An isoleucine on a strand, with a glutamate two positions away on either side, offers a greasy foothold in an acidic neighborhood. It belongs to the target, a heavy metal transport/detoxification protein from Micrococcales.

The target's sequence: MATVTALSVSGMHCNHCASSVTRELKAVDGVEEVIVELHANETSSVRVISDDPLPEDALRAAIDEAGYDVTGVEVLEDAVAAEYAQQAPARQAPHTLPIVRS

The starting three-helix minibinder: PLPPDEEFKINFHRTQYADYLIKEGGSREELLEAKKLIIKLRSETKNSQAKQLYDFWYRKIEKKLN

All structures and binding outcomes here are computed, not measured. Replacements are always in the binder, and the residues they touch are the target's.

What happens with His13Lys and Glu44Arg, when His13 rests on target Val80 and Glu44 has no steady partner? Predicted binding is about the same, so the start remains the running best. Lys13 hydrogen-bonds to Tyr84 through its backbone, perhaps an even trade, while Arg44 stays unengaged.

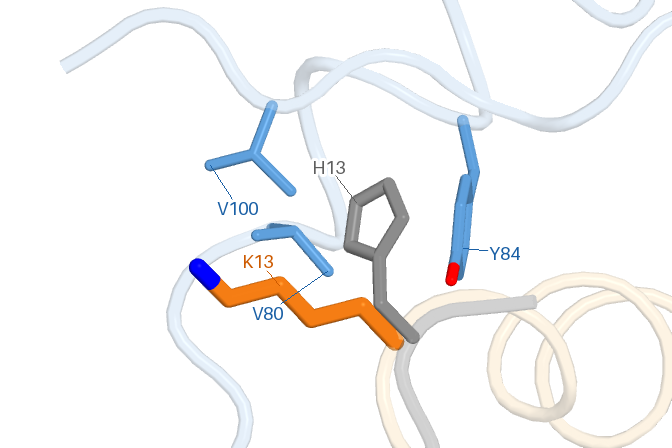
His13Lys near target Val80, Tyr84 and Val100, with the old side chain gray, the new one orange and the target blue. The close-ups each come from a single predicted structure, whose polar contacts are dashed; a bond that most other predictions lack is treated as absent in the text.

What about His13Glu with Lys23His, given that Lys23 touches Met1, hydrogen-bonds to its backbone and forms a salt bridge with Asp51? The pair ranks better and becomes the running best. Glu13 has no steady contact, and His23 keeps only the Met1 interactions. The pose shifts, bringing binder Phe12 onto Glu77 and Gln16 onto Val80, which may outweigh the lost bridge.

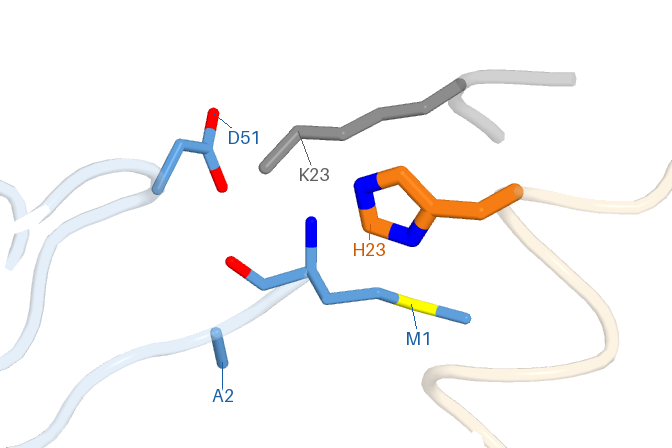
Lys23His near target Met1, Ala2 and Asp51.

Suppose the next round brings Asp19Glu and Phe56Tyr, where Asp19 meets Met1, Asp78 and the Ala2 backbone, and Phe56 lies against Glu32, Glu33 and Ile49? Predicted binding is far weaker, and both are dropped. No reliable pose emerges. A longer acid might miss the backbone hydrogen bond, or the added hydroxyl might crowd its neighbors.

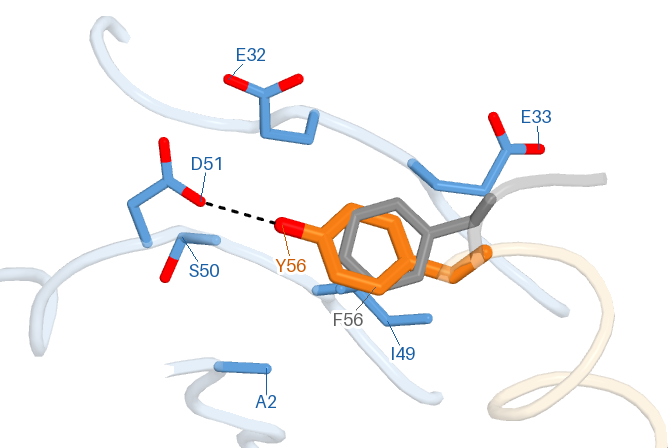
Phe56Tyr near target Glu32, Glu33, Ile49 and Asp51.

How do Glu13Gln and His23Lys fare, with Glu13 free and His23 on Met1? They rank worse and are set aside. Gln13 grazes Val80 and Tyr84, and Lys23 regains the Asp51 salt bridge. But the pose shifts and binder Phe12 leaves Leu76, Glu77 and Asp78, suggesting that this packing is worth more than the bridge.

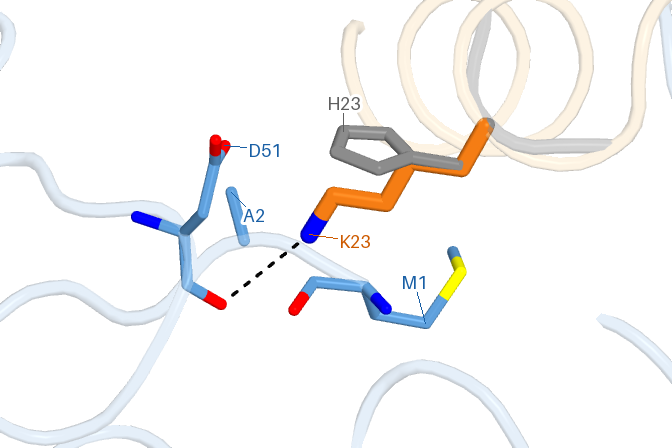
His23Lys near target Met1, Ala2 and Asp51, with the old binder overlaid on the new pose.

And if Glu13Gln comes with Asp5Ser, replacing an acid that pairs with Arg47, hydrogen-bonds to Ser45 and sits near Glu37? The ranking hardly moves, and the running best stands. Ser5 only brushes Arg47, and Gln13 brushes Glu83. Relief from Glu37's like charge may offset the lost bridge. The result also points toward Lys23 as the previous round's problem.

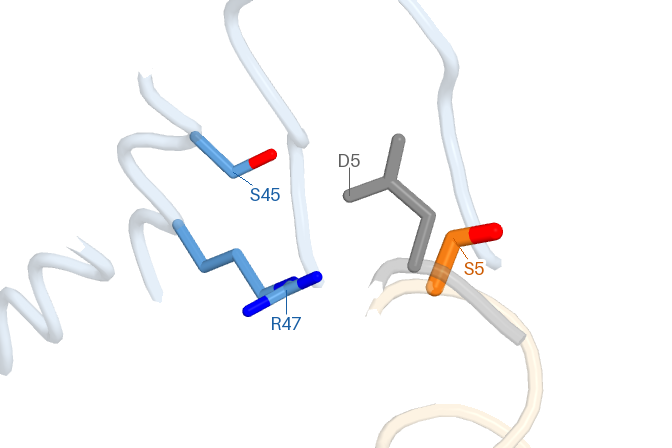
Asp5Ser near target Ser45 and Arg47.

What follows from Tyr17His and Gln52Tyr, whose original side chains rest on target Leu97 and Ile35, respectively? They are predicted to impair binding severely and are discarded. The binder cannot be placed with confidence. Tyrosine may be too bulky beside Ile35, though its effect cannot be separated from that of His17.

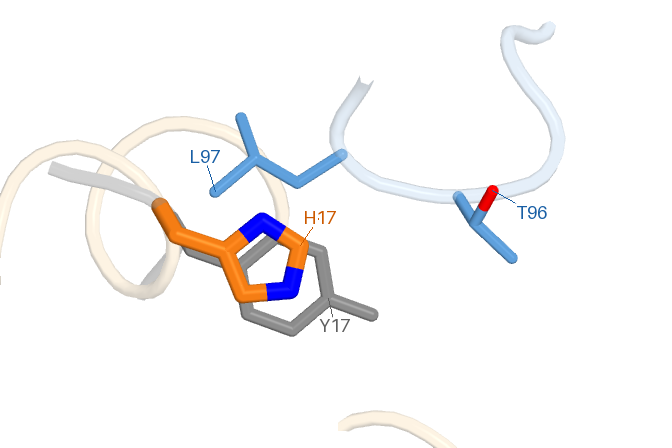
Tyr17His near target Thr96 and Leu97, overlaid on the earlier pose.

Where do Phe12Lys and His23Met lead, when Phe12 covers Val4, Leu76, Glu77 and Asp78, and His23 holds Met1? The variant ranks far worse and is not kept. Its pose is uncertain. Lysine could complement the acids, but probably cannot replace a flat ring on valine and leucine. Methionine also lacks histidine's polar nitrogens.

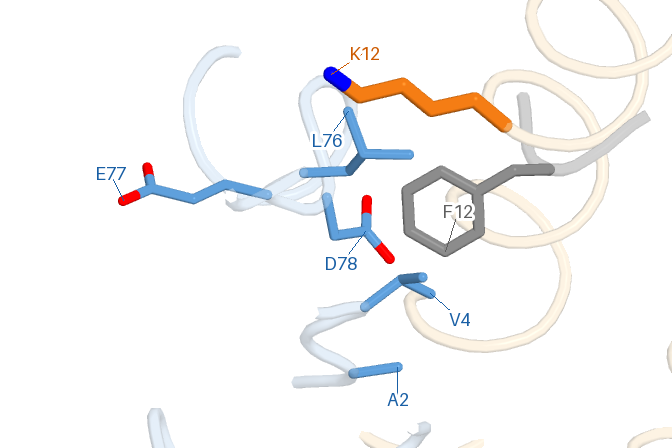
Phe12Lys near target Val4, Leu76, Glu77 and Asp78, overlaid on the earlier pose.

What if that same position takes Phe12Asn, while Gln16Val replaces a contact with Asp78 and Val80? Predicted binding falls sharply, so neither stays. Again there is no dependable pose. Both failed replacements of Phe12 remove a hydrophobic ring, a plausible common cause, although valine's poor fit for helices could contribute here.

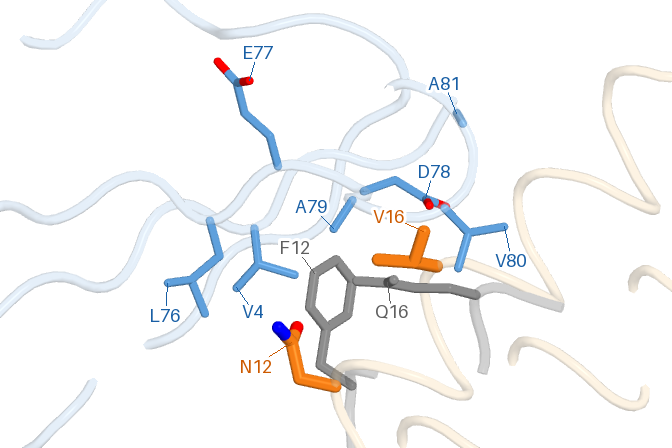
Phe12Asn and Gln16Val near target Val4, Leu76, Asp78 and Val80, overlaid on the earlier pose.

How about Pro3Asn with Glu13Gln, at positions with no steady target contact? Together they are predicted to strengthen binding, giving a new running best. Asn3 remains free and Gln13 just reaches Tyr84, so the contacts offer little explanation. Since Gln13 brought no gain with earlier partners, it cannot simply take the credit.

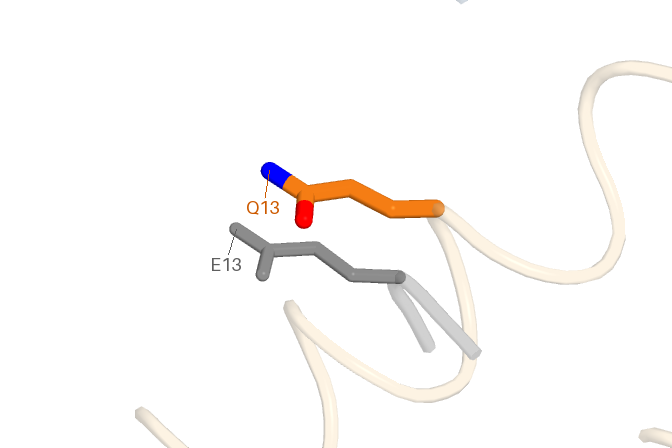
Glu13Gln, with no target residue close enough to draw.

What do Asp19Ile and Gln52Asn do, with Asp19 on Met1 and Ala2, near Asp78, and Gln52 on Ile35? This round ranks much worse, and the pair is dropped. No convincing pose is found. Isoleucine removes a repulsion, but its side chain cannot hydrogen-bond to the Ala2 backbone, and the shorter asparagine may fall short of Ile35.

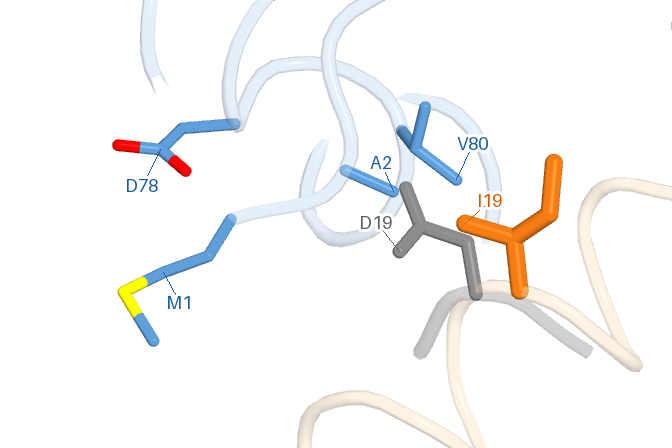
Asp19Ile near target Met1, Ala2, Asp78 and Val80.

Consider Asp5Gly and Tyr17Phe: what happens when they replace the partners of Arg47 and, in the current pose, Tyr84? Predicted binding is essentially unchanged, and the running best holds. Gly5 scarcely meets Arg47, and Phe17 has no steady contact. Binder Gln16 gains Ala79, while His23, Gln49 and Leu53 each lose an interaction. Once more, the Arg47 bridge looks dispensable.

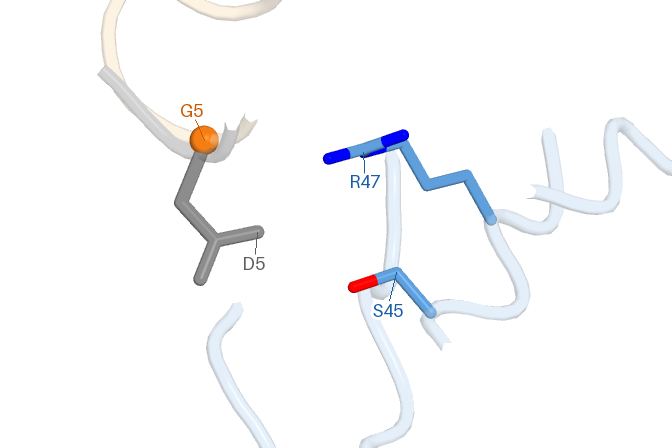
Asp5Gly near target Ser45 and Arg47.

What comes of Gln16Glu and Tyr17Lys, where Gln16 touches Val80 and Tyr17 touches Tyr84? They are predicted to weaken binding and are left behind. In a shifted pose, Glu16 keeps Val80 but presses against the like-charged Asp78, while Lys17 finds no partner. Repulsion is a likely cost, perhaps alongside the missing ring.

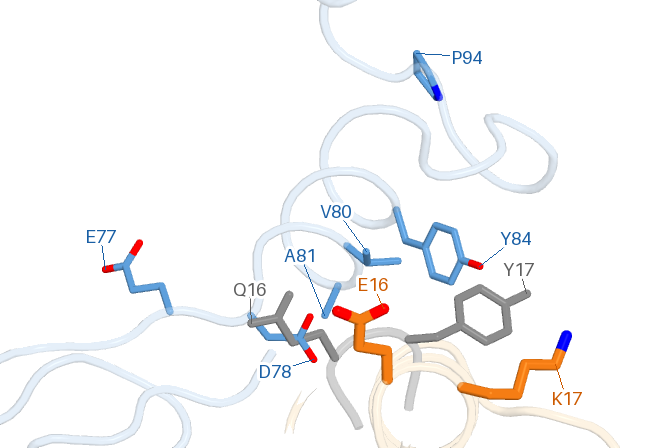
Gln16Glu and Tyr17Lys near target Asp78, Val80 and Tyr84.

And Lys9Pro with Leu37Ile, when Lys9 pairs with Glu74 and lies on Leu76, and binder Leu37 has no steady target contact? Predicted binding is much weaker, so both go. The pose is unresolved. Proline cannot make the salt bridge and lacks the backbone NH that a helix needs, so it may disrupt the first helix itself.

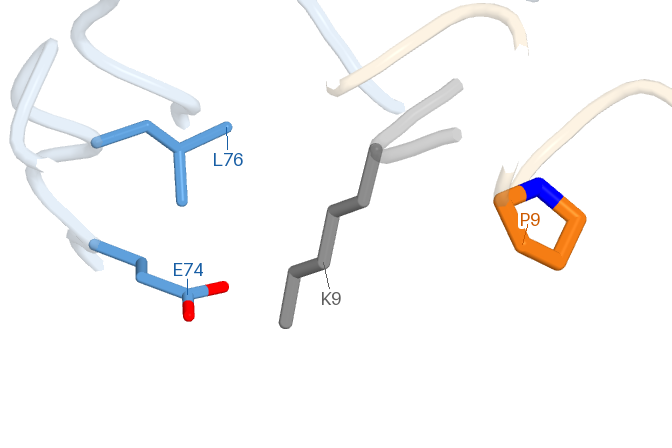
Lys9Pro near target Glu74 and Leu76, overlaid on the earlier pose.

How does the design respond to Pro1Ser, at its free tip, and Gln52His, at a contact with Ile35? The replacements are predicted to improve binding and are carried into the running best. Ser1 stays free, while His52 touches both Ile35 and Glu33. The pose shifts, costing binder His23 and Gln49 their hydrogen bonds to the target's backbone. A compact polar ring may suit this mixed surface better than the tyrosine or asparagine tried earlier, though no variant isolates it.

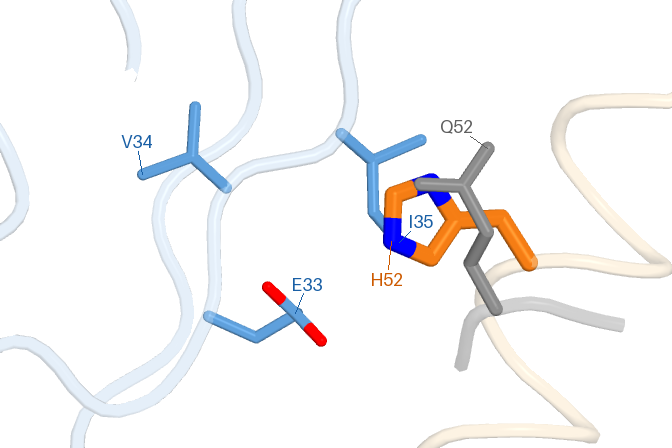
Gln52His near target Glu33, Val34 and Ile35.

What about Phe8Lys and Phe56Tyr, when Phe8 nestles against Val4, Ile35 and Arg47, and Phe56 against Glu32, Glu33 and Ile49? They rank far worse and are rejected. No trustworthy pose results. Lysine would put a charge on a hydrophobic patch beside a positive arginine. Tyr56 has now appeared in two large setbacks, though never alone.

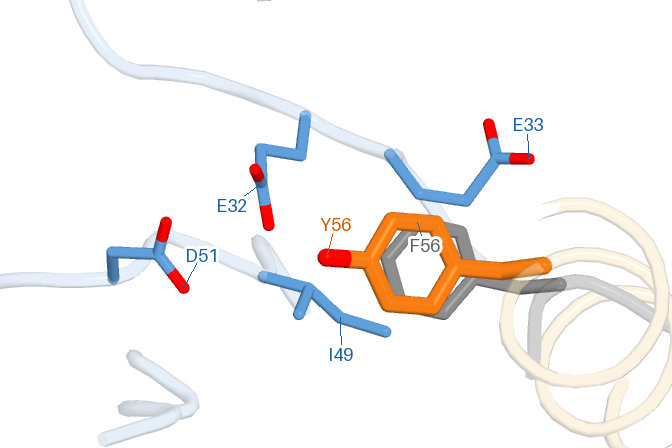
Phe56Tyr near target Glu32, Glu33, Ile49 and Asp51, overlaid on the earlier pose.

Suppose Leu37Ile, still away from the target, joins Gln49Arg, where Gln49 rests on Ile35 and Glu37? The combination is predicted to weaken binding greatly and is not adopted. Its placement is unclear. Arginine could pair with Glu37 but might be repelled by Arg47. Alternatively, binder Ile37, shared with an earlier setback, may disturb the helix bundle.

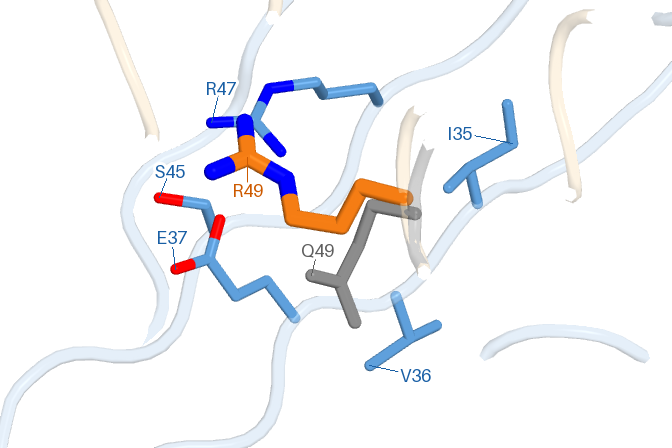
Gln49Arg near target Ile35, Glu37 and Arg47, overlaid on the earlier pose.

Where do Gln16Tyr and His23Ile take us, with Gln16 on Asp78 and Val80, and His23 on Met1? Predicted binding drops steeply, leaving the running best in place. No pose is well supported. Tyrosine may crowd the start of the target's helix, and isoleucine, like methionine before it, may be too nonpolar for position 23.

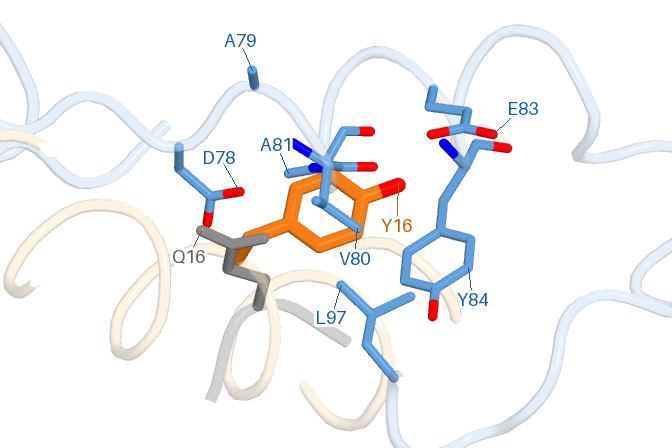
Gln16Tyr near target Asp78, Val80 and Tyr84, overlaid on the earlier pose.

What happens with Arg14Tyr and Leu53Met, when Arg14 touches Ile99 in the target's tail and Leu53 touches Ile35? The variant ranks much worse and is set aside. With no reliable pose, the cause is uncertain. Flexible methionine might fit Ile35 less snugly, or the tail might not accommodate tyrosine.

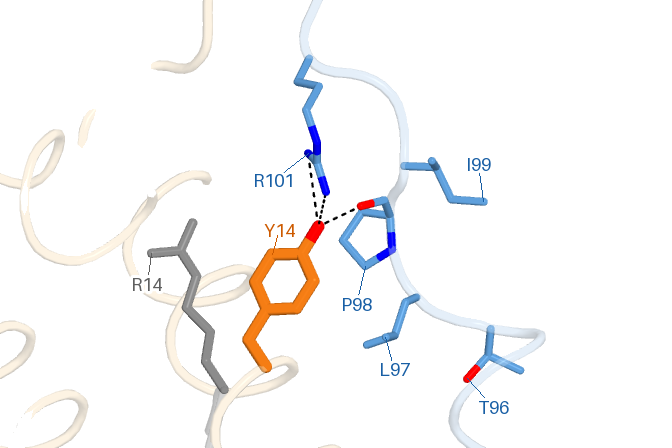
Arg14Tyr near target Leu97, Ile99 and Arg101.

How do Leu2Gln and Lys60Arg compare, given that Leu2 is free and Lys60 forms salt bridges with Glu32 and Asp51? They are predicted to impair binding and are not retained. Gln2 touches nothing steadily, and Arg60 keeps Asp51 but loses Glu32. Lysine's compact charged tip may fit between those acids better.

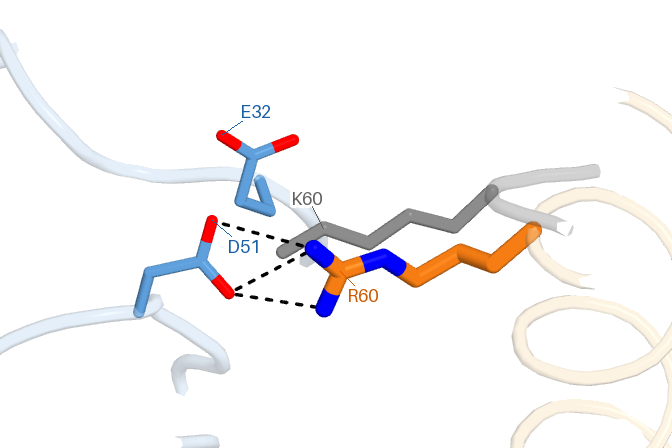
Lys60Arg near target Glu32 and Asp51.

The overall best carries Pro1Ser, Pro3Asn, His13Gln, Lys23His and Gln52His. It ranks far better than the start, and its modelled interface is confident.

Its sequence: SLNPDEEFKINFQRTQYADYLIHEGGSREELLEAKKLIIKLRSETKNSQAKHLYDFWYRKIEKKLN

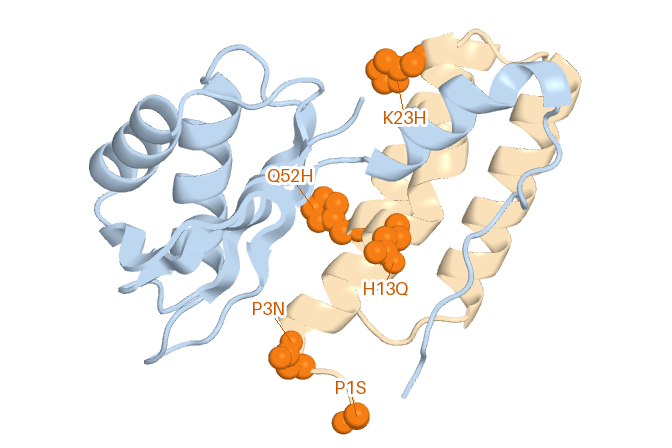
The final complex, with the target pale blue, the binder pale orange and side chains that differ from the start as orange spheres.

What, then, does this target want? Because replacements came in pairs, each preference is an inference. The predictions favor hydrophobic rings at binder positions 8, 12 and 56, covering target Val4, Ile35, Leu76 and Ile49, with binder Leu53 and a compact His52 also on Ile35. They favor lysines at 9 and 60, facing target Glu74, Glu32 and Asp51. At the target's N-terminus, they favor binder Asp19 bonding to the Ala2 backbone and His23 against Met1. Position 16 seems best served by neutral glutamine, while position 5 tolerates losing its salt bridge.

The predictions argue against polar replacements for Phe8 and Phe12, an extra acid beside target Asp78, proline within the first helix, and bridging to target Asp51 from position 23 at the expense of Phe12's packing. Even the conservative Phe56Tyr and Leu37Ile deserve caution.